# A modelled antibody against a PKD domain, mutation by mutation

## What is the target?

The target is a PKD domain-containing protein from Microbacteriaceae, and the sequence used may be one domain of it. PKD domains are typically compact folds built from beta strands.

Target sequence: MTVVTLADIARFRPAPGIQRMEPDGWVVVGLPANIYSIVDTQIVAGELLGQSADVRFTPVAWQWNYGDGTAATLPTRGGTWAALGLREFDATPTSHSYQRAGSYTIRLSIVYRAEYRIAQGPFTPIAGTITLPANELHIIASGAKTVLVDRDCTVAPRGPGC

## Where does the antibody sit?

The binder is an antibody Fv, with a heavy chain (HC) and a light chain (LC). Residues are numbered sequentially along each chain, not by an antibody scheme.

Starting binder: VH: QVQLKESGPGLVQPSQTLSLTCTVSGFRLPLYAINWVRQATGRGLEWMGGVQIDGEINYNSALKSRLTITRDTSKSQVFLKMHSLQSEDTATYYCARNGQRGGDWIFGMDAWGQGTTVTVSS VL: DIQMTQSPASLSASLGETVTIECRASEDIYNFLAWYQQKPGKSPQLLIYNANTLHTGVPSRFSGSGSGTQYSLKINSLQSEDVASYFCQHITVDTSTFGGGTKLELK

The site combines target strands around Val60, Ala61 and Leu74 with the loop at Pro75 and Thr76, then a short helix and loop running from Leu84 to Pro93. Much of it is apolar, but Arg87 and Asp90 add charge. In the starting model, HC Ile53, Trp105 and Phe107 cover apolar parts of the loops, while LC Tyr30 and Phe32 lie against the strands.

Structures and outcomes alike are computed, with a model's own interface score standing in for any measurement of binding. Each mutant below is compared with the reference, meaning the best design so far.

## HC I53W + HC D104L

HC Ile53, in CDR-H2, rests against target Leu84, Leu86 and Pro93. HC Asp104, in CDR-H3, only grazes Ser95, His96 and Ser97. What happens when the first becomes a large aromatic and the second turns apolar?

Prediction: the modelled interface deteriorates, and the reference stays. Neither new side chain is placed reliably, so the contacts explain little. Trp may simply be too large for the space Ile fills, but the two mutations cannot be separated.

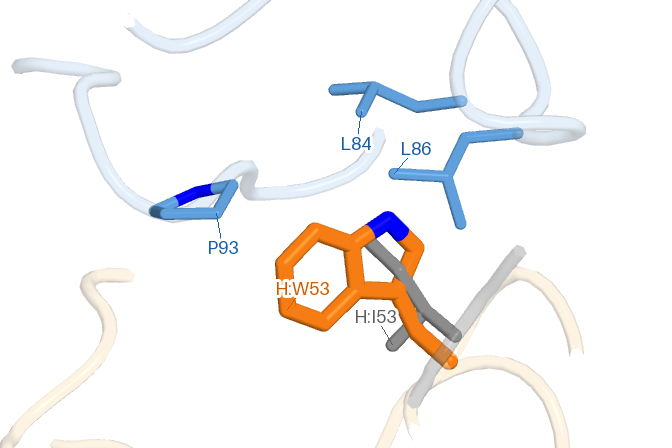
HC I53W with target residues Leu84, Leu86 and Pro93; the old side chain is gray, the new one orange and the target blue. These views use one predicted model apiece and draw its polar contacts as dashes; the discussion ignores those that don't recur across predictions.

## HC L31N + LC V93E

HC Leu31, in CDR-H1, lies against target Asp90. LC Val93, in CDR-L3, lies against Thr76. Both are apolar side chains beside polar residues. Does a polar Asn at one and an acidic Glu at the other change the picture?

Prediction: a large improvement in the modelled interface, and this mutant becomes the reference. HC Asn31 hydrogen-bonds to Asp90, while LC Glu93 hydrogen-bonds to Thr76 and keeps its contact there. A likely reason is that polar side chains suit these polar neighbours better, though the pair does not show which mutation matters more.

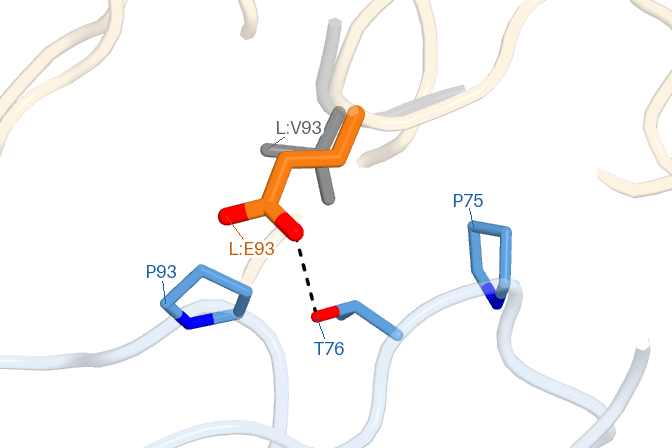
LC V93E with target residues Pro75, Thr76 and Pro93.

## HC N31H

HC Asn31 now hydrogen-bonds to target Asp90. His is also polar, but larger and aromatic. Can it take over?

Prediction: the modelled interface deteriorates sharply, so Asn31 stays in the reference. His31 settles against Leu86 and makes no hydrogen bond to Asp90. Its extra bulk may suit this spot poorly, though the contacts alone do not account for so large a drop.

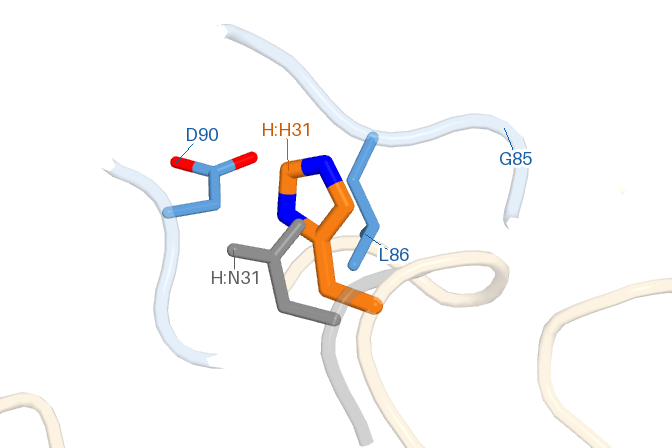
HC N31H with target residues Gly85, Leu86 and Asp90.

## HC W105Q + LC Y30V

HC Trp105, in CDR-H3, covers target Thr92 and Pro93. LC Tyr30, in CDR-L1, covers Val60, Ala61 and Thr129. How does the interface fare when both aromatic rings are removed?

Prediction: much worse; the modelled interface deteriorates and the reference is unchanged. HC Gln105 keeps only Pro93, and LC Val30 has just slight contact with Ala61 and Thr73. HC Phe107 also loses Pro93. The smaller, non-aromatic side chains probably cover too little of the surface, but the loss cannot be divided between them.

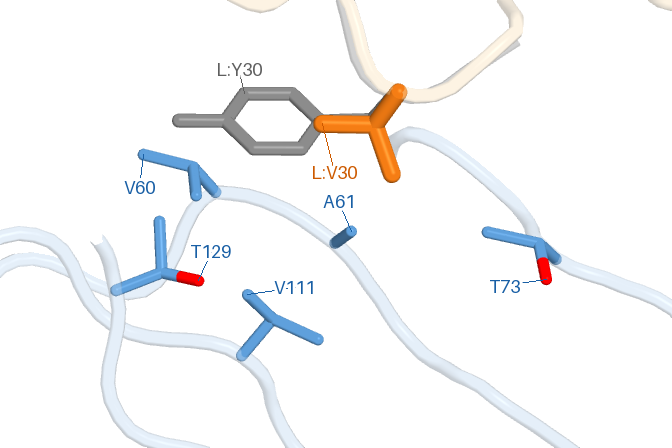
LC Y30V with target residues Val60, Ala61, Thr73, Val111 and Thr129.

## LC T92S

LC Thr92, in CDR-L3, sits against target Pro75. Ser keeps the hydroxyl but drops a methyl group. Is that methyl useful?

Prediction: apparently not, as the modelled interface improves and Ser92 joins the reference. The new side chain makes only light contact with Pro75. A smaller residue may ease crowding here.

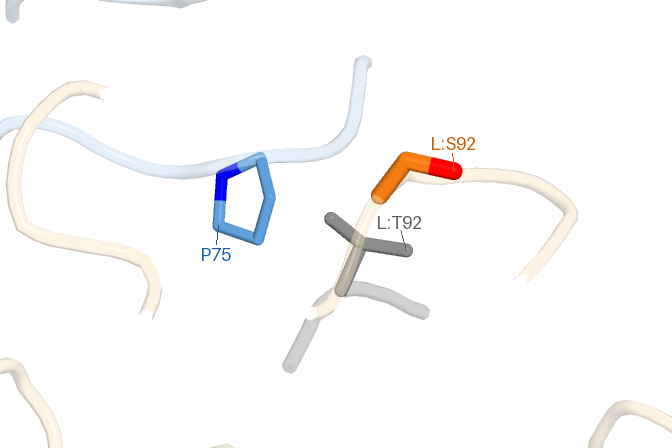
LC T92S with target residue Pro75.

## LC F32R + LC E93I

LC Phe32, in CDR-L1, covers target Ala61, Thr73, Leu74 and Pro75. LC Glu93 now does several jobs: its side chain contacts Thr76 and Arg77, hydrogen-bonds to Thr76 and to the backbone of Arg77, and forms a salt bridge with Arg77, while its backbone bonds to that of Pro75. What if the aromatic becomes charged and the acid becomes apolar?

Prediction: the modelled interface deteriorates by a wide margin, and the reference holds. Neither replacement has a reliable position. Ile cannot form a salt bridge with Arg77, which probably contributes, but the share owed to Arg32 is unknown.

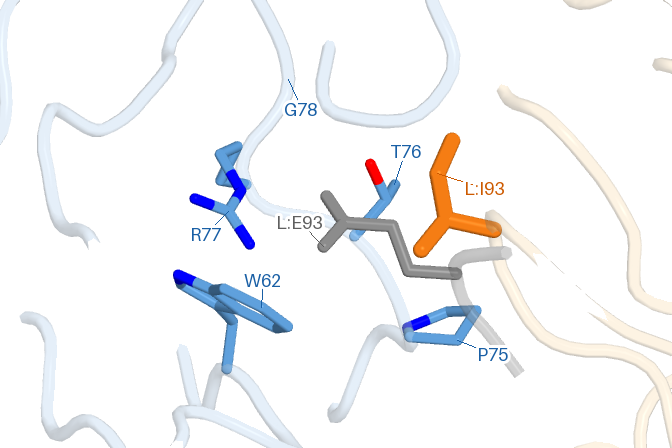
LC E93I, laid onto the earlier design's pose, with target residues Trp62, Pro75, Thr76, Arg77 and Gly78.

## LC E93R

The same LC Glu93, with its salt bridge to target Arg77, is now mutated alone. Arg is long and polar too, but carries the opposite charge. Does length or charge matter here?

Prediction: with Arg the modelled interface deteriorates, and Glu93 remains in the reference. Arg93 touches only Thr76. Nearby, LC Glu27 loses a salt bridge with Arg113, while HC Gly103 gains a backbone hydrogen bond to Ser95. The likely reason is charge: a positive side chain cannot pair with the positive Arg77.

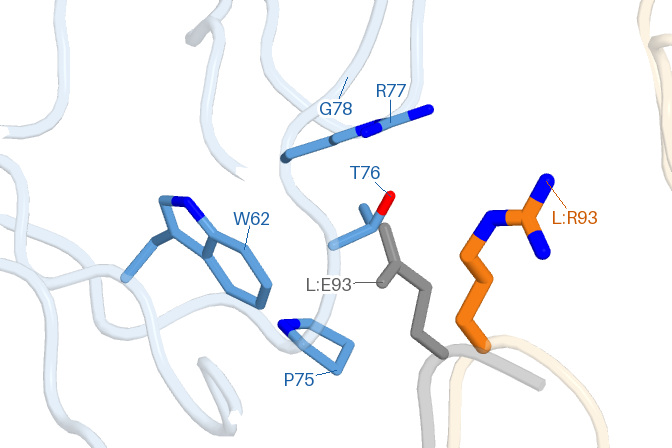
LC E93R with target residues Trp62, Pro75, Thr76, Arg77 and Gly78.

## HC D54A + LC F32S

HC Asp54, in CDR-H2, rests on target Leu84. LC Phe32 still covers Ala61, Thr73, Leu74 and Pro75. How much is lost when both are cut down to small residues?

Prediction: little changes overall; the modelled interface holds about level, and the reference is kept. HC Ala54 still touches Leu84, whereas LC Ser32 only brushes Pro75. LC Tyr30 picks up Thr73. Why losing so much of Phe32's contact costs so little is not clear from the contacts, and one mutation may be masking the other.

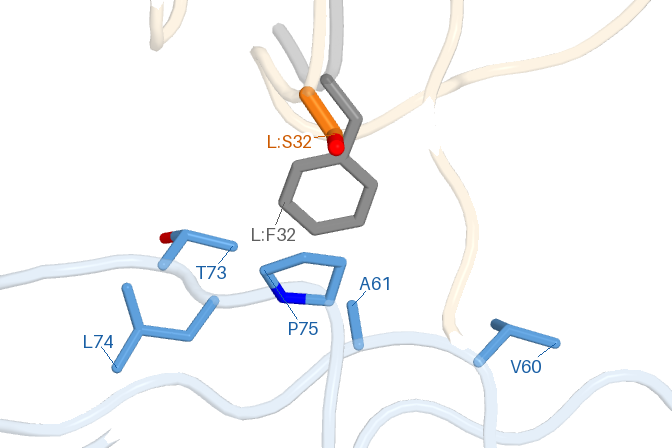
LC F32S with target residues Val60, Ala61, Thr73, Leu74 and Pro75.

## HC N31L + LC E93I

In the current reference, HC Asn31 rests on target Leu86, and LC Glu93 keeps its contacts with Thr76 and Arg77. Can apolar side chains serve at both places?

Prediction: the modelled interface deteriorates, leaving the reference in place. HC Leu31 touches Leu86 and Asp90, and LC Ile93 touches Thr76 and Pro93. Elsewhere, HC Ile53 loses Leu86, HC Phe107 loses Pro93, and LC Tyr30 loses a hydrogen bond to Thr129. The missing salt bridge with Arg77 is a plausible cause, although Leu31 may share the blame.

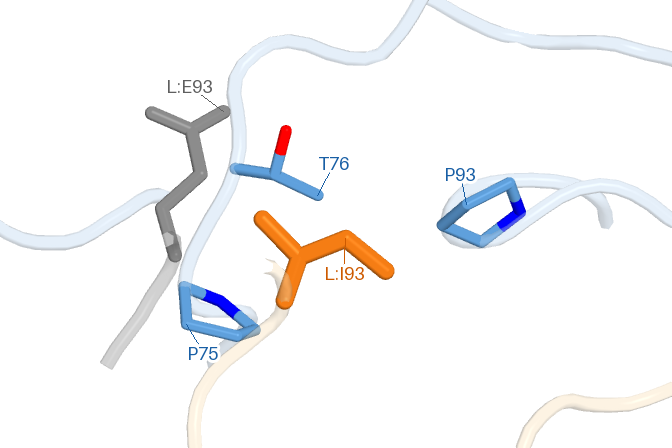
LC E93I, with the old binder laid onto the new pose, and target residues Pro75, Thr76 and Pro93.

## HC W105Y

HC Trp105 covers target Thr92 and Pro93. Tyr is smaller but still aromatic. Is that enough?

Prediction: the modelled interface is essentially unchanged, so Trp105 stays in the reference. Tyr105 touches Ala91, Thr92 and Pro93, and HC Asn31 regains its hydrogen bond to Asp90. Keeping an aromatic ring probably preserves most of what Trp offers.

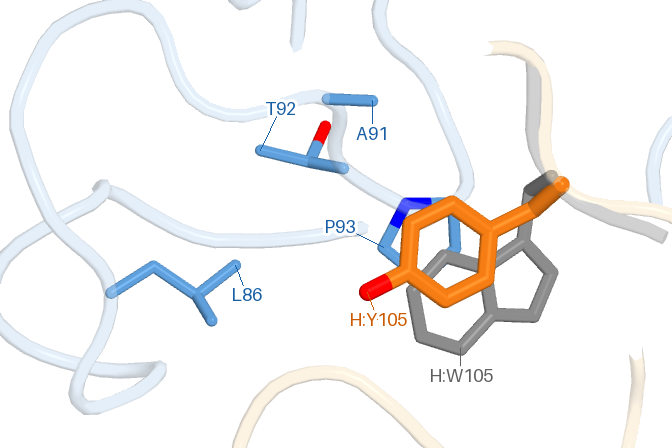
HC W105Y with target residues Leu86, Ala91, Thr92 and Pro93.

## HC P30A + LC Y30F

Two different residues share the number 30. HC Pro30, in CDR-H1, lies at the edge of target Leu84, Gly85 and Leu86. LC Tyr30 covers Ala61 and Val111 and hydrogen-bonds to Thr129. What do a smaller HC residue and an LC ring without its hydroxyl bring?

Prediction: the modelled interface improves, and both mutations enter the reference. LC Phe30 covers Val60, Ala61 and Val111 without the Thr129 hydrogen bond. HC Ala30 has only marginal contact with Leu86, and HC Asn31 gains a hydrogen bond to Asp90. Phe may suit the apolar valines and alanine better than Tyr, but no mutant tests it apart from P30A.

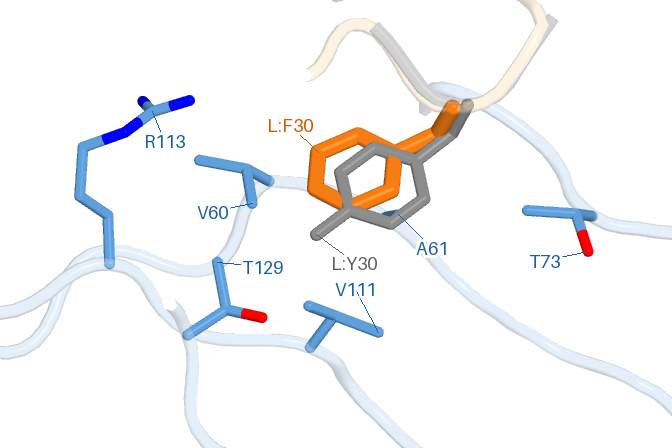
LC Y30F with target residues Val60, Ala61, Thr73, Val111, Arg113 and Thr129.

## HC F107V + LC F32M

HC Phe107, in CDR-H3, covers target Leu74, Pro75, Thr76 and Pro93. LC Phe32 covers Ala61, Thr73, Leu74 and Pro75. Can aliphatic side chains replace these two rings?

Prediction: the modelled interface deteriorates, and both Phe residues stay in the reference. HC Val107 reaches only Pro75, and LC Met32 only Ala61 and Pro75. HC Asp104 gains hydrogen bonds to His96 and to the backbone of Ser97, but HC Asn31 loses Asp90. Reduced apolar coverage is the likely reason, with the two effects inseparable.

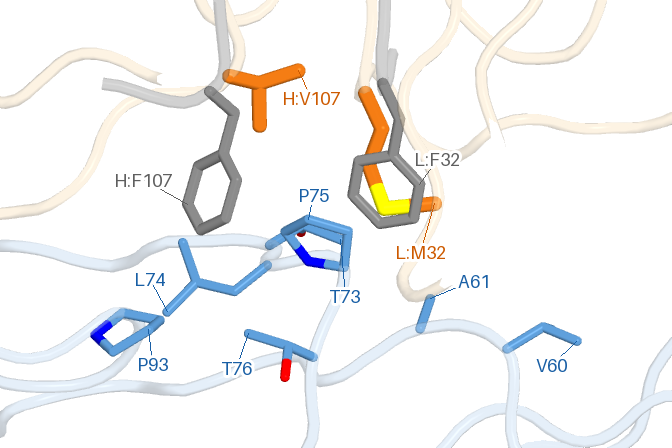
LC F32M and HC F107V with target residues Val60, Ala61, Thr73, Leu74, Pro75, Thr76 and Pro93.

## HC D54L

HC Asp54 touches only target Leu84. Would an apolar Leu do more beside an apolar neighbour?

Prediction: it makes no real difference to the modelled interface, and Asp54 stays in the reference. Leu54 touches Arg77, Gly78 and Leu84, but HC Ile53 loses Leu86. The gain and the loss may roughly cancel.

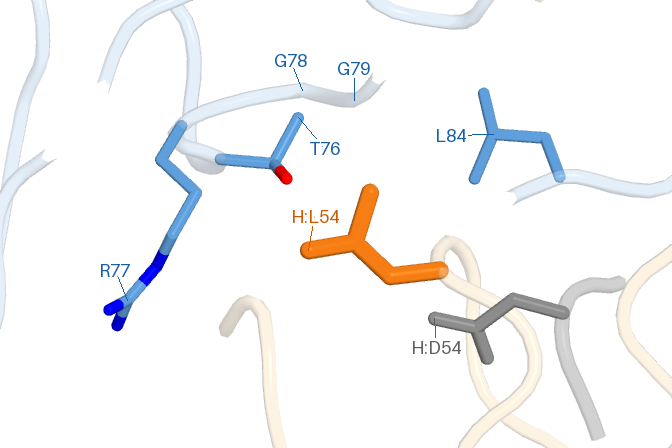
HC D54L, with the old binder laid onto the new pose, and target residues Thr76, Arg77, Gly78, Gly79 and Leu84.

## LC S92I

LC Ser92 makes only light contact with target Pro75. Does a bulky apolar side chain make better use of that proline?

Prediction: the modelled interface deteriorates, so Ser92 remains in the reference. Ile92 does press against Pro75, yet LC Glu93 next door loses both its salt bridge with Arg77 and its hydrogen bond to that residue's backbone. HC Phe107 also loses Thr76. The added bulk probably disturbs more valuable neighbours.

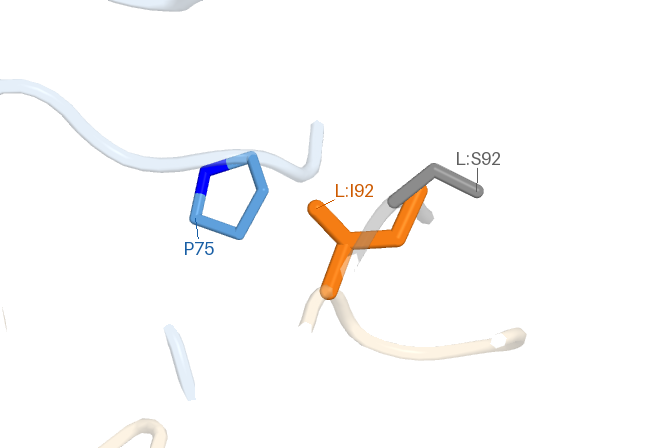
LC S92I with target residue Pro75.

## HC R28Q + LC E27Y

HC Arg28, in CDR-H1, forms a salt bridge with target Asp90 but also lies close to Arg87, which has the same charge. LC Glu27, in CDR-L1, forms a salt bridge with Arg113. Are these charges needed?

Prediction: the modelled interface stays about the same, and the reference is retained. HC Gln28 has no lasting contact with the target, LC Tyr27 still touches Arg113, and HC Asn31 loses its hydrogen bond to Asp90. Removing Arg28 also removes its repulsion with Arg87, which may offset part of the loss, but the pair hides each mutation's own effect.

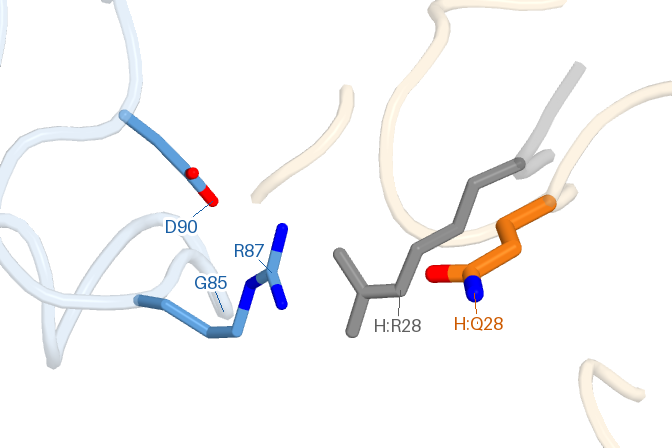
HC R28Q with target residues Gly85, Arg87 and Asp90.

## Which design comes out best?

The last reference is the overall best: the starting binder with HC P30A + HC L31N + LC Y30F + LC T92S + LC V93E. Its modelled interface is far better than the starting one, and its pose is predicted with confidence.

Final binder: VH: QVQLKESGPGLVQPSQTLSLTCTVSGFRLANYAINWVRQATGRGLEWMGGVQIDGEINYNSALKSRLTITRDTSKSQVFLKMHSLQSEDTATYYCARNGQRGGDWIFGMDAWGQGTTVTVSS VL: DIQMTQSPASLSASLGETVTIECRASEDIFNFLAWYQQKPGKSPQLLIYNANTLHTGVPSRFSGSGSGTQYSLKINSLQSEDVASYFCQHISEDTSTFGGGTKLELK

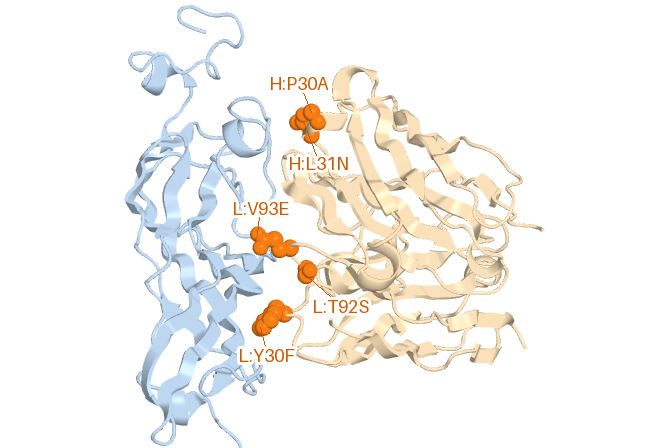
The whole final complex, with the target in pale blue, the binder in pale orange and the side chains that differ from the start as orange spheres.

## What does this target want from a binder?

The predictions favor an acidic side chain at LC 93, where Glu can pair with target Arg77. Arg does worse there on its own, and Ile does worse in both pairs that include it. Beside it, LC 92 favors a small residue: Ser beats Thr, and Ile is worse.

At HC 31, facing Leu86 and Asp90, the predictions favor compact, polar Asn. His is much worse alone, and Leu belongs to the weaker side of both pairs that test it. The hydrogen bond to Asp90 comes and goes without tracking the outcome, so it should not be taken as the whole reason.

Aromatic residues appear to suit HC 105, against Thr92 and Pro93, and LC 30, against Val60, Ala61 and Val111. Trp and Tyr are near equals at the first; Phe is favored at the second, though only in paired mutants. Phe at HC 107 also looks worth keeping, on the evidence of one pair. LC Phe32 is less certain, since its change to Ser, paired with HC D54A, costs nothing overall.

HC 54 seems tolerant, and the salt bridges of HC Arg28 and LC Glu27 show no clear net benefit. HC Ile53 covers Leu84, Leu86 and Pro93, and replacing it with Trp is unpromising but not tested alone. Above all, the predictions advise against positive charge near Arg77 and bulk beside Pro75 at LC 92.